# Mutations in a minibinder against lysozyme

The starting design is a 91-residue minibinder that lays two helices across a mostly helical surface of lysozyme. All structures and binding effects here are model predictions, and experiments might show something different.

Lysozyme target: MDINQTKEAVKKEEGYRLETYHCTEGHLTGGYGHKMLEGETAPTDHAGWLVLFERDFARAVTGADDLLMLCPDINDSARNIVVEMVYQMGAYGVSKFKGMLKALQDEDYKTASVEMLDSRWAKQTPNRANRMAERMANIS

Starting design: HLTGRGRREQRREHLRKVREAFGKVNPIFDRIMDIMRASSPALFERLSPLFAEAVDIVYTFLGNKEKMSPETLQEYVDRLQGVLDEIEALA

Computed backbone of the complex, before any changes:
């Protein structure tokens, strides 16, 4: 998947909510999974939520690239899976996937897939995690 | 002859140039997004084609920057700055 396909996949996985709600962790959330910052005004239409999504997604790309500094030859599809993970749980959360990141450094995408599933994230969101790990395992 | 050290040094220098270019792209895109969020509905509609252009430039850059020559990296910085300049002129 290229970066634009990845962006659309993230929008689909997160879903869209015009009105804010509290996520399971208690954070005020809206749009495509945008966690509201202190003092931030919630957009009142889809266009406004899309601007916040573009900021959030660009931040996820930056966070993924920072995590992958030692993986300069990483497959584009594998890198974009990491972008999706960073969007879902943040760069700090993904930084804890030491086994996955080491496997990606070695361009071992099957081992990276196994390491993705050995996680609290995979237990908490098993269907999403299994779909993404299958994509990682099938990189040739 | 071949040296792994020479190849790694060349790669590190290239990645340094990539990071430098991204360090310029990022704040330009942030500024564009801040303007879009602050815009009235009428102004947003007027700026929308320029915002779409900025988004396309940024994601093409982000998806390819590791493979771009230094000339191409600078070209993307300049293109995005040009879009911001047009947005600021209308806002």
């Amino acid at each position: 998947m290229d970066i634009n396909q990845t962006k659309e996949a993230v929008k689909k996985e997160e879903g869209y909510r015009l009105e804010t709600y509290h996520c399971t962790e208690g954070h005020l959330t809206g749009g495509y999974g945008h966690k509201m910052l202190e003092g931030e005004t919630a957009p009142t239409d889809h266009a406004g939520w899309l601007v916040l999504f573009e900021r959030d997604f660009a931040r996820a790309v930056t966070g993924a690239d920072d995590l992958l500094m030692l993986c300069p030859d990483i497959n584009d599809s594998a890198r974009n899976i990491v972008v999706e993970m960073v969007y879902q749980m943040g760069a700090y959360g993904v930084s804890k996937f030491k086994g996955m990141l080491k496997a990606l450094q070695d361009e071992d995408y099957k081992t990276a897939s196994v390491e993705m599933l050995d996680s609290r994230w995979a237990k908490q969101t098993p269907n999403r995690a299994n779909r993404m790990a299958e994509r990682m395992a099938n990189i040739s | 002859h071949l040296t792994g050290r020479g190849r790694r040094e060349q790669r590190r220098e290239h990645l340094r140039k990539v990071r430098e270019a991204f360090g310029k792209v990022n704040p330009i895109f942030d500024r564009i997004m801040d303007i879009m969020r602050a815009s009235s509905p009428a102004l947003f509609e007027r700026l929308s084609p320029l915002f779409a252009e900025a988004v396309d430039i940024v994601y093409t850059f982000l998806g390819n920057k590791e493979k771009m020559s230094p000339e191409t990296l600078q070209e993307y910085v300049d293109r995005l700055q040009g879009v911001l300049d047009e947005i600021e002129a209308l806002a």

The binder's first helix runs from target P72 and M69, past T62 and A58, to V51 and R55. Its second helix returns alongside, covering target A47, E54, F57 and V61 and reaching I3 and K7. Salt bridges join binder D34, R37, K65 and K67 to target R55, E40, D65 and D76, respectively. Each mutant is made from and compared with the running best, initially this design.

## M36→R and K67→R

Binder M36 rests against target V51, while binder K67 pairs with target D76. With arginine at both positions, the mutant is predicted to bind far worse and has no reliable placement on the target. K67→R keeps its charge, so a new charge beside the nonpolar V51 is the likelier cause, though neither mutation is tested alone.

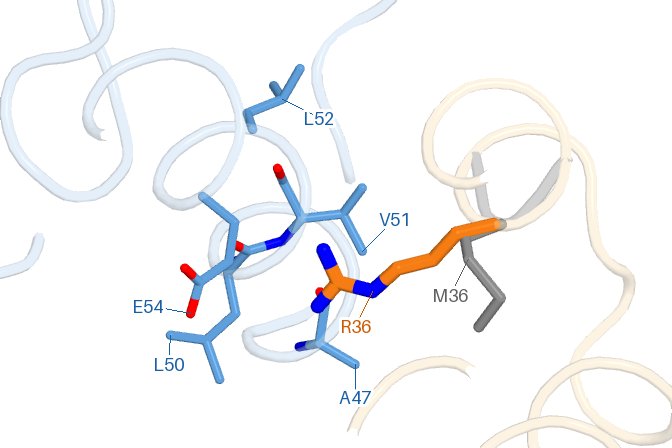
M36→R laid onto the earlier pose near target A47, V51 and E54, with the old side chain gray, the new one orange and target residues blue. The close-ups each come from a single predicted structure, whose polar contacts are dashed; only those that persist from model to model count as bonds in the text.

## L15→D

Binder L15, in the first helix, only grazes target P72. The aspartate mutant is predicted to bind much worse, and its position is uncertain. So slight a contact does not explain the loss, although aspartate may destabilize the helix.

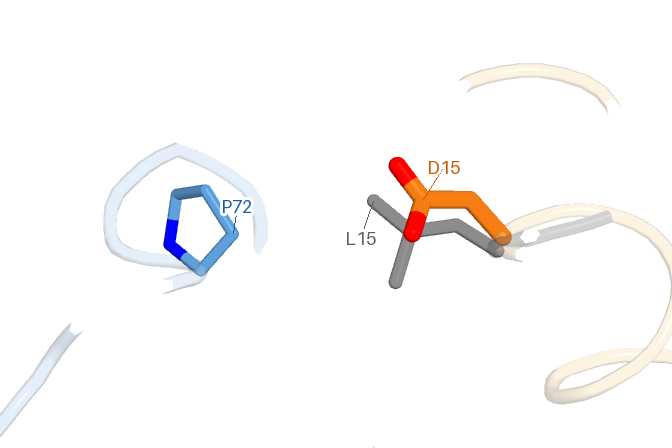
L15→D laid onto the earlier pose beside target P72.

## Y59→K

Binder Y59, in the second helix, lies against target I3, K7, E54 and F57 and hydrogen-bonds to the side chain and backbone of E54. With lysine here, the design is predicted to bind far worse, and no dependable complex emerges. Lysine probably suffers both from losing the ring's packing and from bringing a positive charge near target K7.

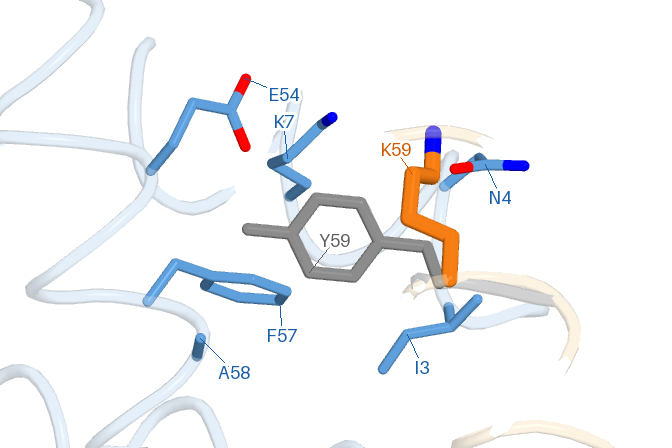
Y59→K laid onto the earlier pose among target I3, K7, E54 and F57.

## Y59→V

Valine replaces the same tyrosine, exchanging the ring that meets target K7 and F57 for a small nonpolar group. This mutant is also predicted to bind far worse, with no settled arrangement. Short and branched near the backbone, valine may be unable to reach that surface.

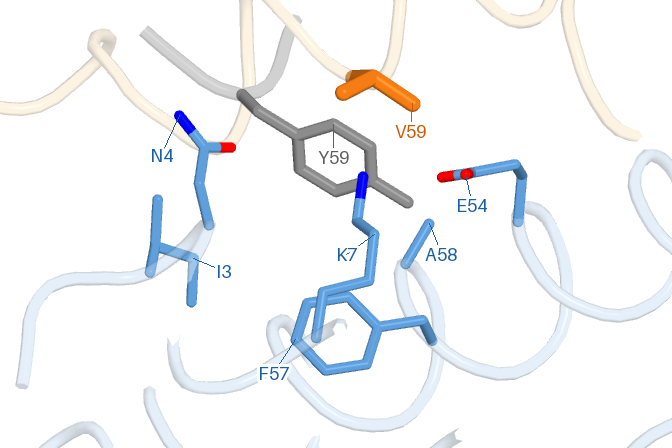
Y59→V with target I3, K7, E54 and F57.

## M33→W and L62→I

Binder M33 contacts target V51, E54 and R55. Binder L62 touches target V61, and its backbone hydrogen-bonds to target R79. The double mutant is predicted to bind much worse and cannot be placed reliably. Tryptophan may crowd the target helix, or isoleucine's branching may fit poorly against V61; the effects cannot be separated.

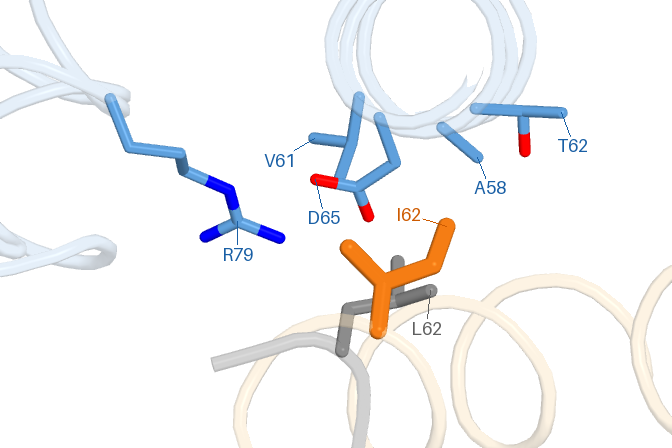
L62→I with target A58, V61 and R79.

## R19→P

Binder R19 leans on target M69 from the first helix. Proline gives a design predicted to bind far worse, with no clear binding geometry. Because proline lacks the backbone hydrogen-bond donor that a helix uses, the damage plausibly extends beyond the M69 contact.

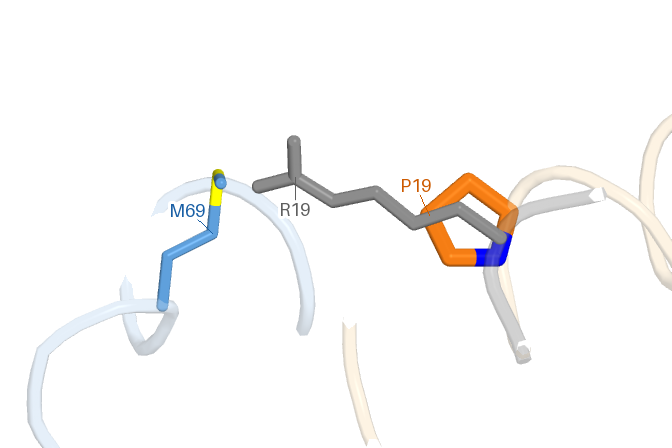
R19→P beside target M69.

## D34→K and R37→K

Binder D34 forms a salt bridge with target R55. Binder R37 pairs with target E40, touches V51 and L52, and sits near the like-charged R55. When both become lysine, the mutant is predicted to bind far worse, and its contacts are unresolved. Reversing the charge at position 34 likely turns attraction to R55 into repulsion, though R37→K may contribute.

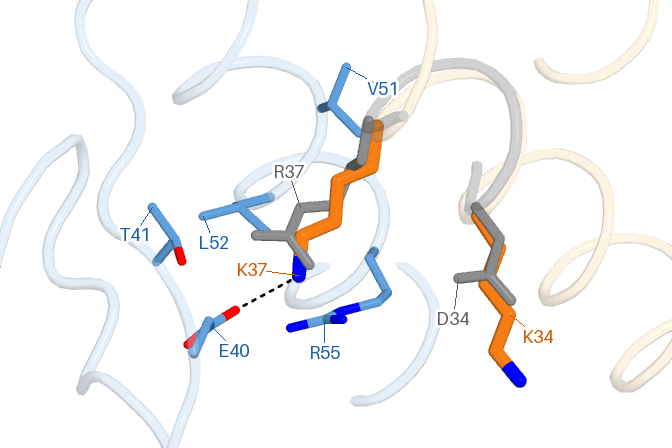
D34→K and R37→K with target E40, V51, L52 and R55.

## F29→D

The ring of binder F29 covers target A58 near the middle of the interface. With aspartate in its place, the design is predicted to bind much worse and finds no convincing fit. Burying a carboxylate against alanine would strip away water without supplying a partner for the charge, which may account for the loss.

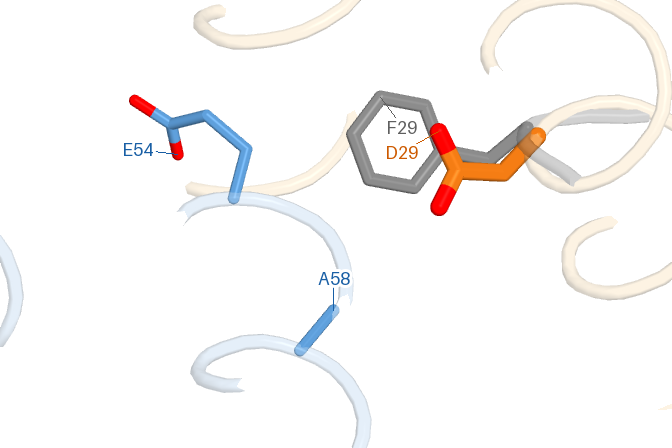
F29→D laid onto the earlier pose near target E54 and A58.

## M33→V

Valine shortens binder M33, which spans target V51, E54 and R55. The mutant is predicted to bind far better and becomes the running best. V33 keeps the contacts with V51 and R55 but no longer reaches E54. Elsewhere, binder Y59 stops pressing against target E54 and gains a hydrogen bond to the backbone of target A58. A compact side chain may let the helices seat more comfortably, consistent with the poor result for the mutant containing W33.

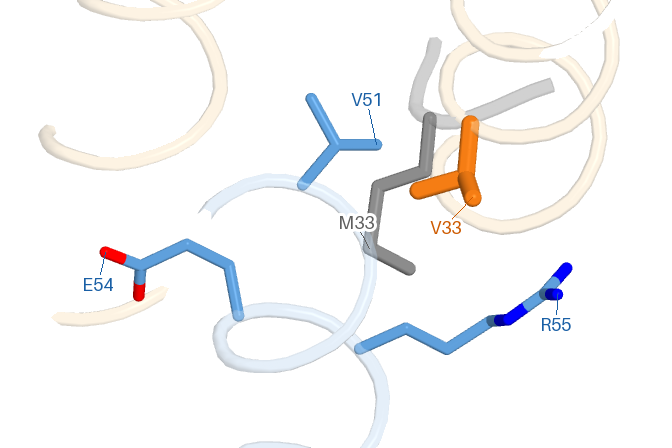
M33→V with target V51, E54 and R55.

## E9→F and V55→Y

Binder E9 makes no lasting contact with lysozyme, whereas binder V55 sits against target E54. With both made aromatic, the design is predicted to bind far worse, and its placement is unreliable. Tyrosine may be too large for the space at position 55, although an effect of E9→F cannot be excluded.

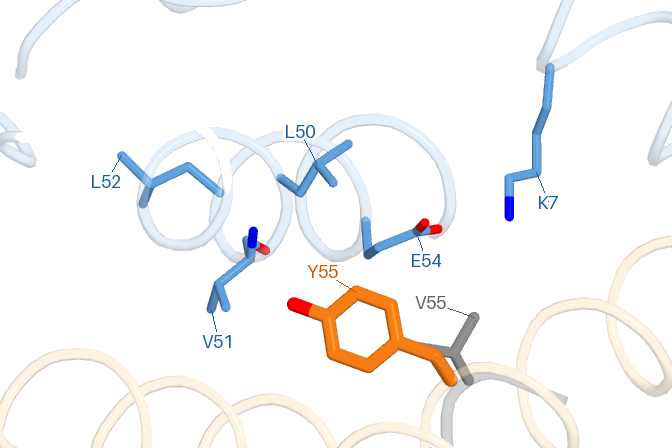
V55→Y laid onto the earlier pose near target K7, V51 and E54.

## Y59→M

In the running best, binder Y59 contacts target K7, F57 and A58 and hydrogen-bonds to the backbones of E54 and A58. The methionine mutant is predicted to bind better and is carried forward. M59 touches K7 and F57 without those hydrogen bonds. Its flexible, uncharged chain probably offers the reach that valine lacks without lysine's charge, although those two were tested before M33→V.

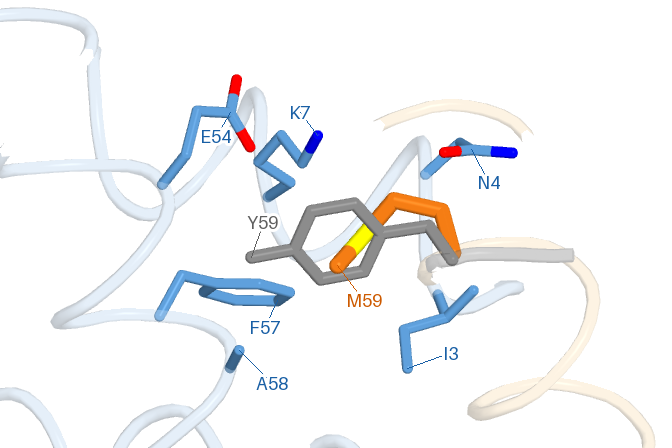
Y59→M with target K7, E54, F57 and A58.

## D30→Y

Binder D30, in the first helix, forms a salt bridge with target R59 in the running best. Tyrosine yields a mutant predicted to bind far worse, with no trustworthy complex. Loss of the charge pair is the simplest explanation, and the ring's bulk may add to it.

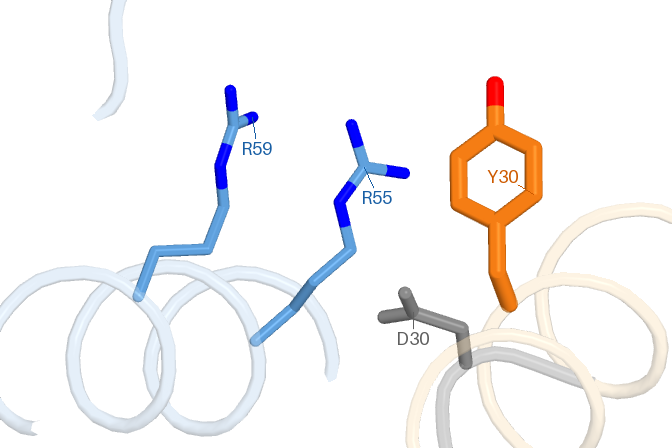
D30→Y with target R55 and R59.

## F22→T and N26→M

Binder F22 and N26 both meet target T62, the first through packing and the second through a hydrogen bond. The double mutant is predicted to bind better, and both mutations join the running best. T22 only brushes T62, but M26 lies across target A58, R59 and T62, and binder M59 gains contact with A58. Broader nonpolar coverage may outweigh the lost hydrogen bond, though neither mutation can be credited alone.

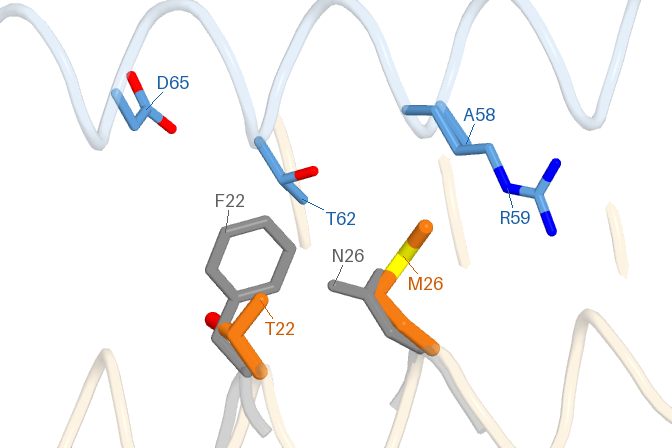
F22→T and N26→M with target A58, R59, T62 and D65.

## F29→Y

Tyrosine adds a hydroxyl to binder F29, which now touches target E54 and A58. Predicted binding is about the same, so F29 stays. Y29 keeps the same partners. Together with the aspartate result, this suggests that the ring does the useful work and the hydroxyl adds little.

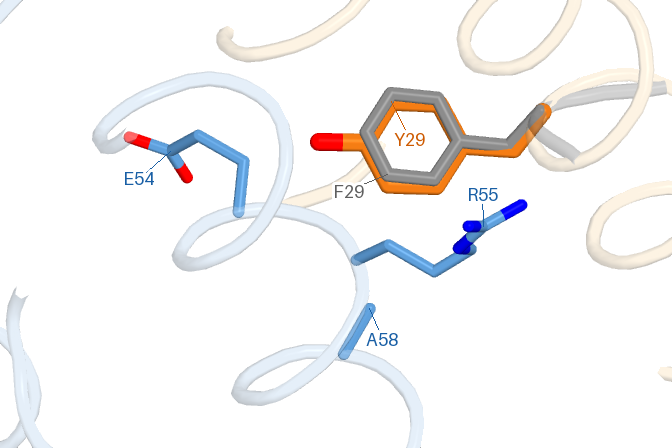
F29→Y with target E54, R55 and A58.

## R37→M and F51→Y

Binder R37 pairs with target E40, hydrogen-bonds to the T41 backbone, touches L52 and lies near R55. Binder F51 rests on target V51 and E54. The mutant is predicted to bind about as well as the running best and is not retained.

M37 trades the polar links for packing against target P43, V51 and L52, while binder Y51 adds a hydrogen bond to target E54. Binder F29 gains contact with target R55, but binder M36 and M59 lose target V51 and A58, respectively. The gains, including relief of repulsion near R55, may offset the losses.

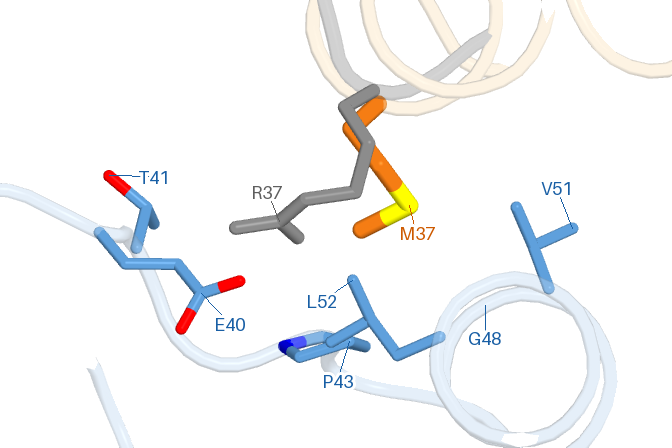
R37→M with target E40, T41, P43, V51 and L52.

## D30→H

Histidine replaces binder D30, the salt-bridge partner of target R59. This design is predicted to bind much worse. The binder adopts a different pose, in which H30 has no persistent target contact. As with tyrosine, the result suggests that the negative charge helps hold the binder in register.

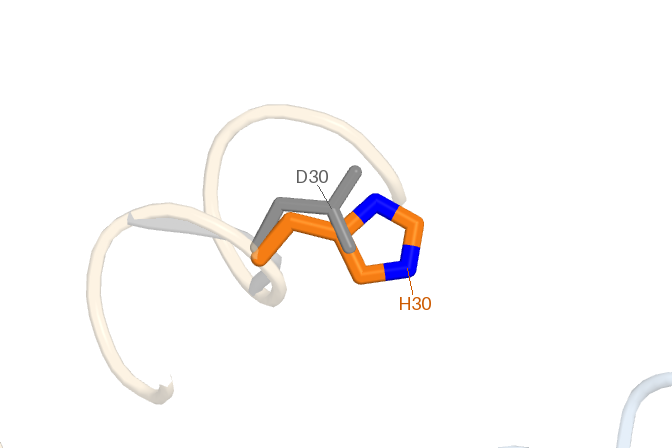
D30→H with the old binder laid onto the new pose and no target residue close enough to draw.

## R11→L and L15→K

Binder R11 touches target P72, hydrogen-bonds to its backbone and pairs with D73, while binder L15 skims P72. Predicted binding is essentially unchanged, and the running best stands. L11 makes no regular target contact, K15 still skims P72, and binder E66 is no longer close to the like-charged target D65. The loop contacts therefore appear dispensable, unless other changes compensate. Tolerance of K15 suggests that the L15→D loss reflects aspartate's negative charge or poor helix preference more than a need for leucine.

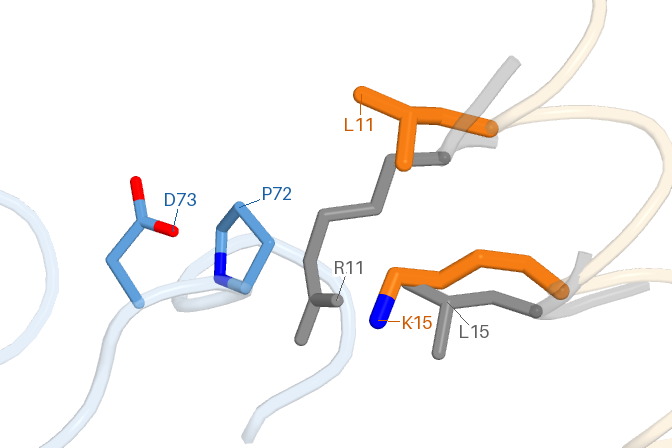
R11→L and L15→K with target P72 and D73.

## The final design: F22→T, N26→M, M33→V and Y59→M

The best design overall carries these four mutations. It is predicted to bind far better than the starting design, with a confidently modelled interface.

Final sequence: HLTGRGRREQRREHLRKVREATGKVMPIFDRIVDIMRASSPALFERLSPLFAEAVDIVMTFLGNKEKMSPETLQEYVDRLQGVLDEIEALA

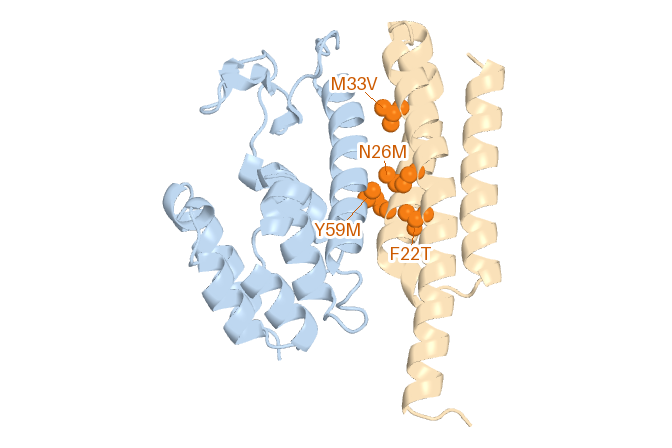
The final complex, with lysozyme pale blue, the binder pale orange and side chains that differ from the start as orange spheres.

## What this target wants from a binder

The predictions favor well-fitted nonpolar side chains along the target helix from V51 to T62. On the binder, that means compact valine at 33, an aromatic ring at 29, and flexible methionine at 59 reaching target K7 and F57. Methionine at 26 is favored together with threonine at 22. Binder M36, F44, F51, V55 and L62 complete the packing, though none is varied alone.

Beside this patch, the predictions favor acidic residues facing the target's arginines: binder D30 opposite R59 and, less certainly, binder D34 opposite R55. The salt bridges of binder R11 and R37 seem more negotiable, since each is lost in a double mutant with little predicted change.

The changes to avoid are a charge at binder position 29 or 59, a short side chain at 59, loss of the acid at 30, and residues poorly suited to helices, such as proline at 19 or aspartate at 15. Paired mutations also caution against large rings at 33 and 55 and positive charge at 34 and 36.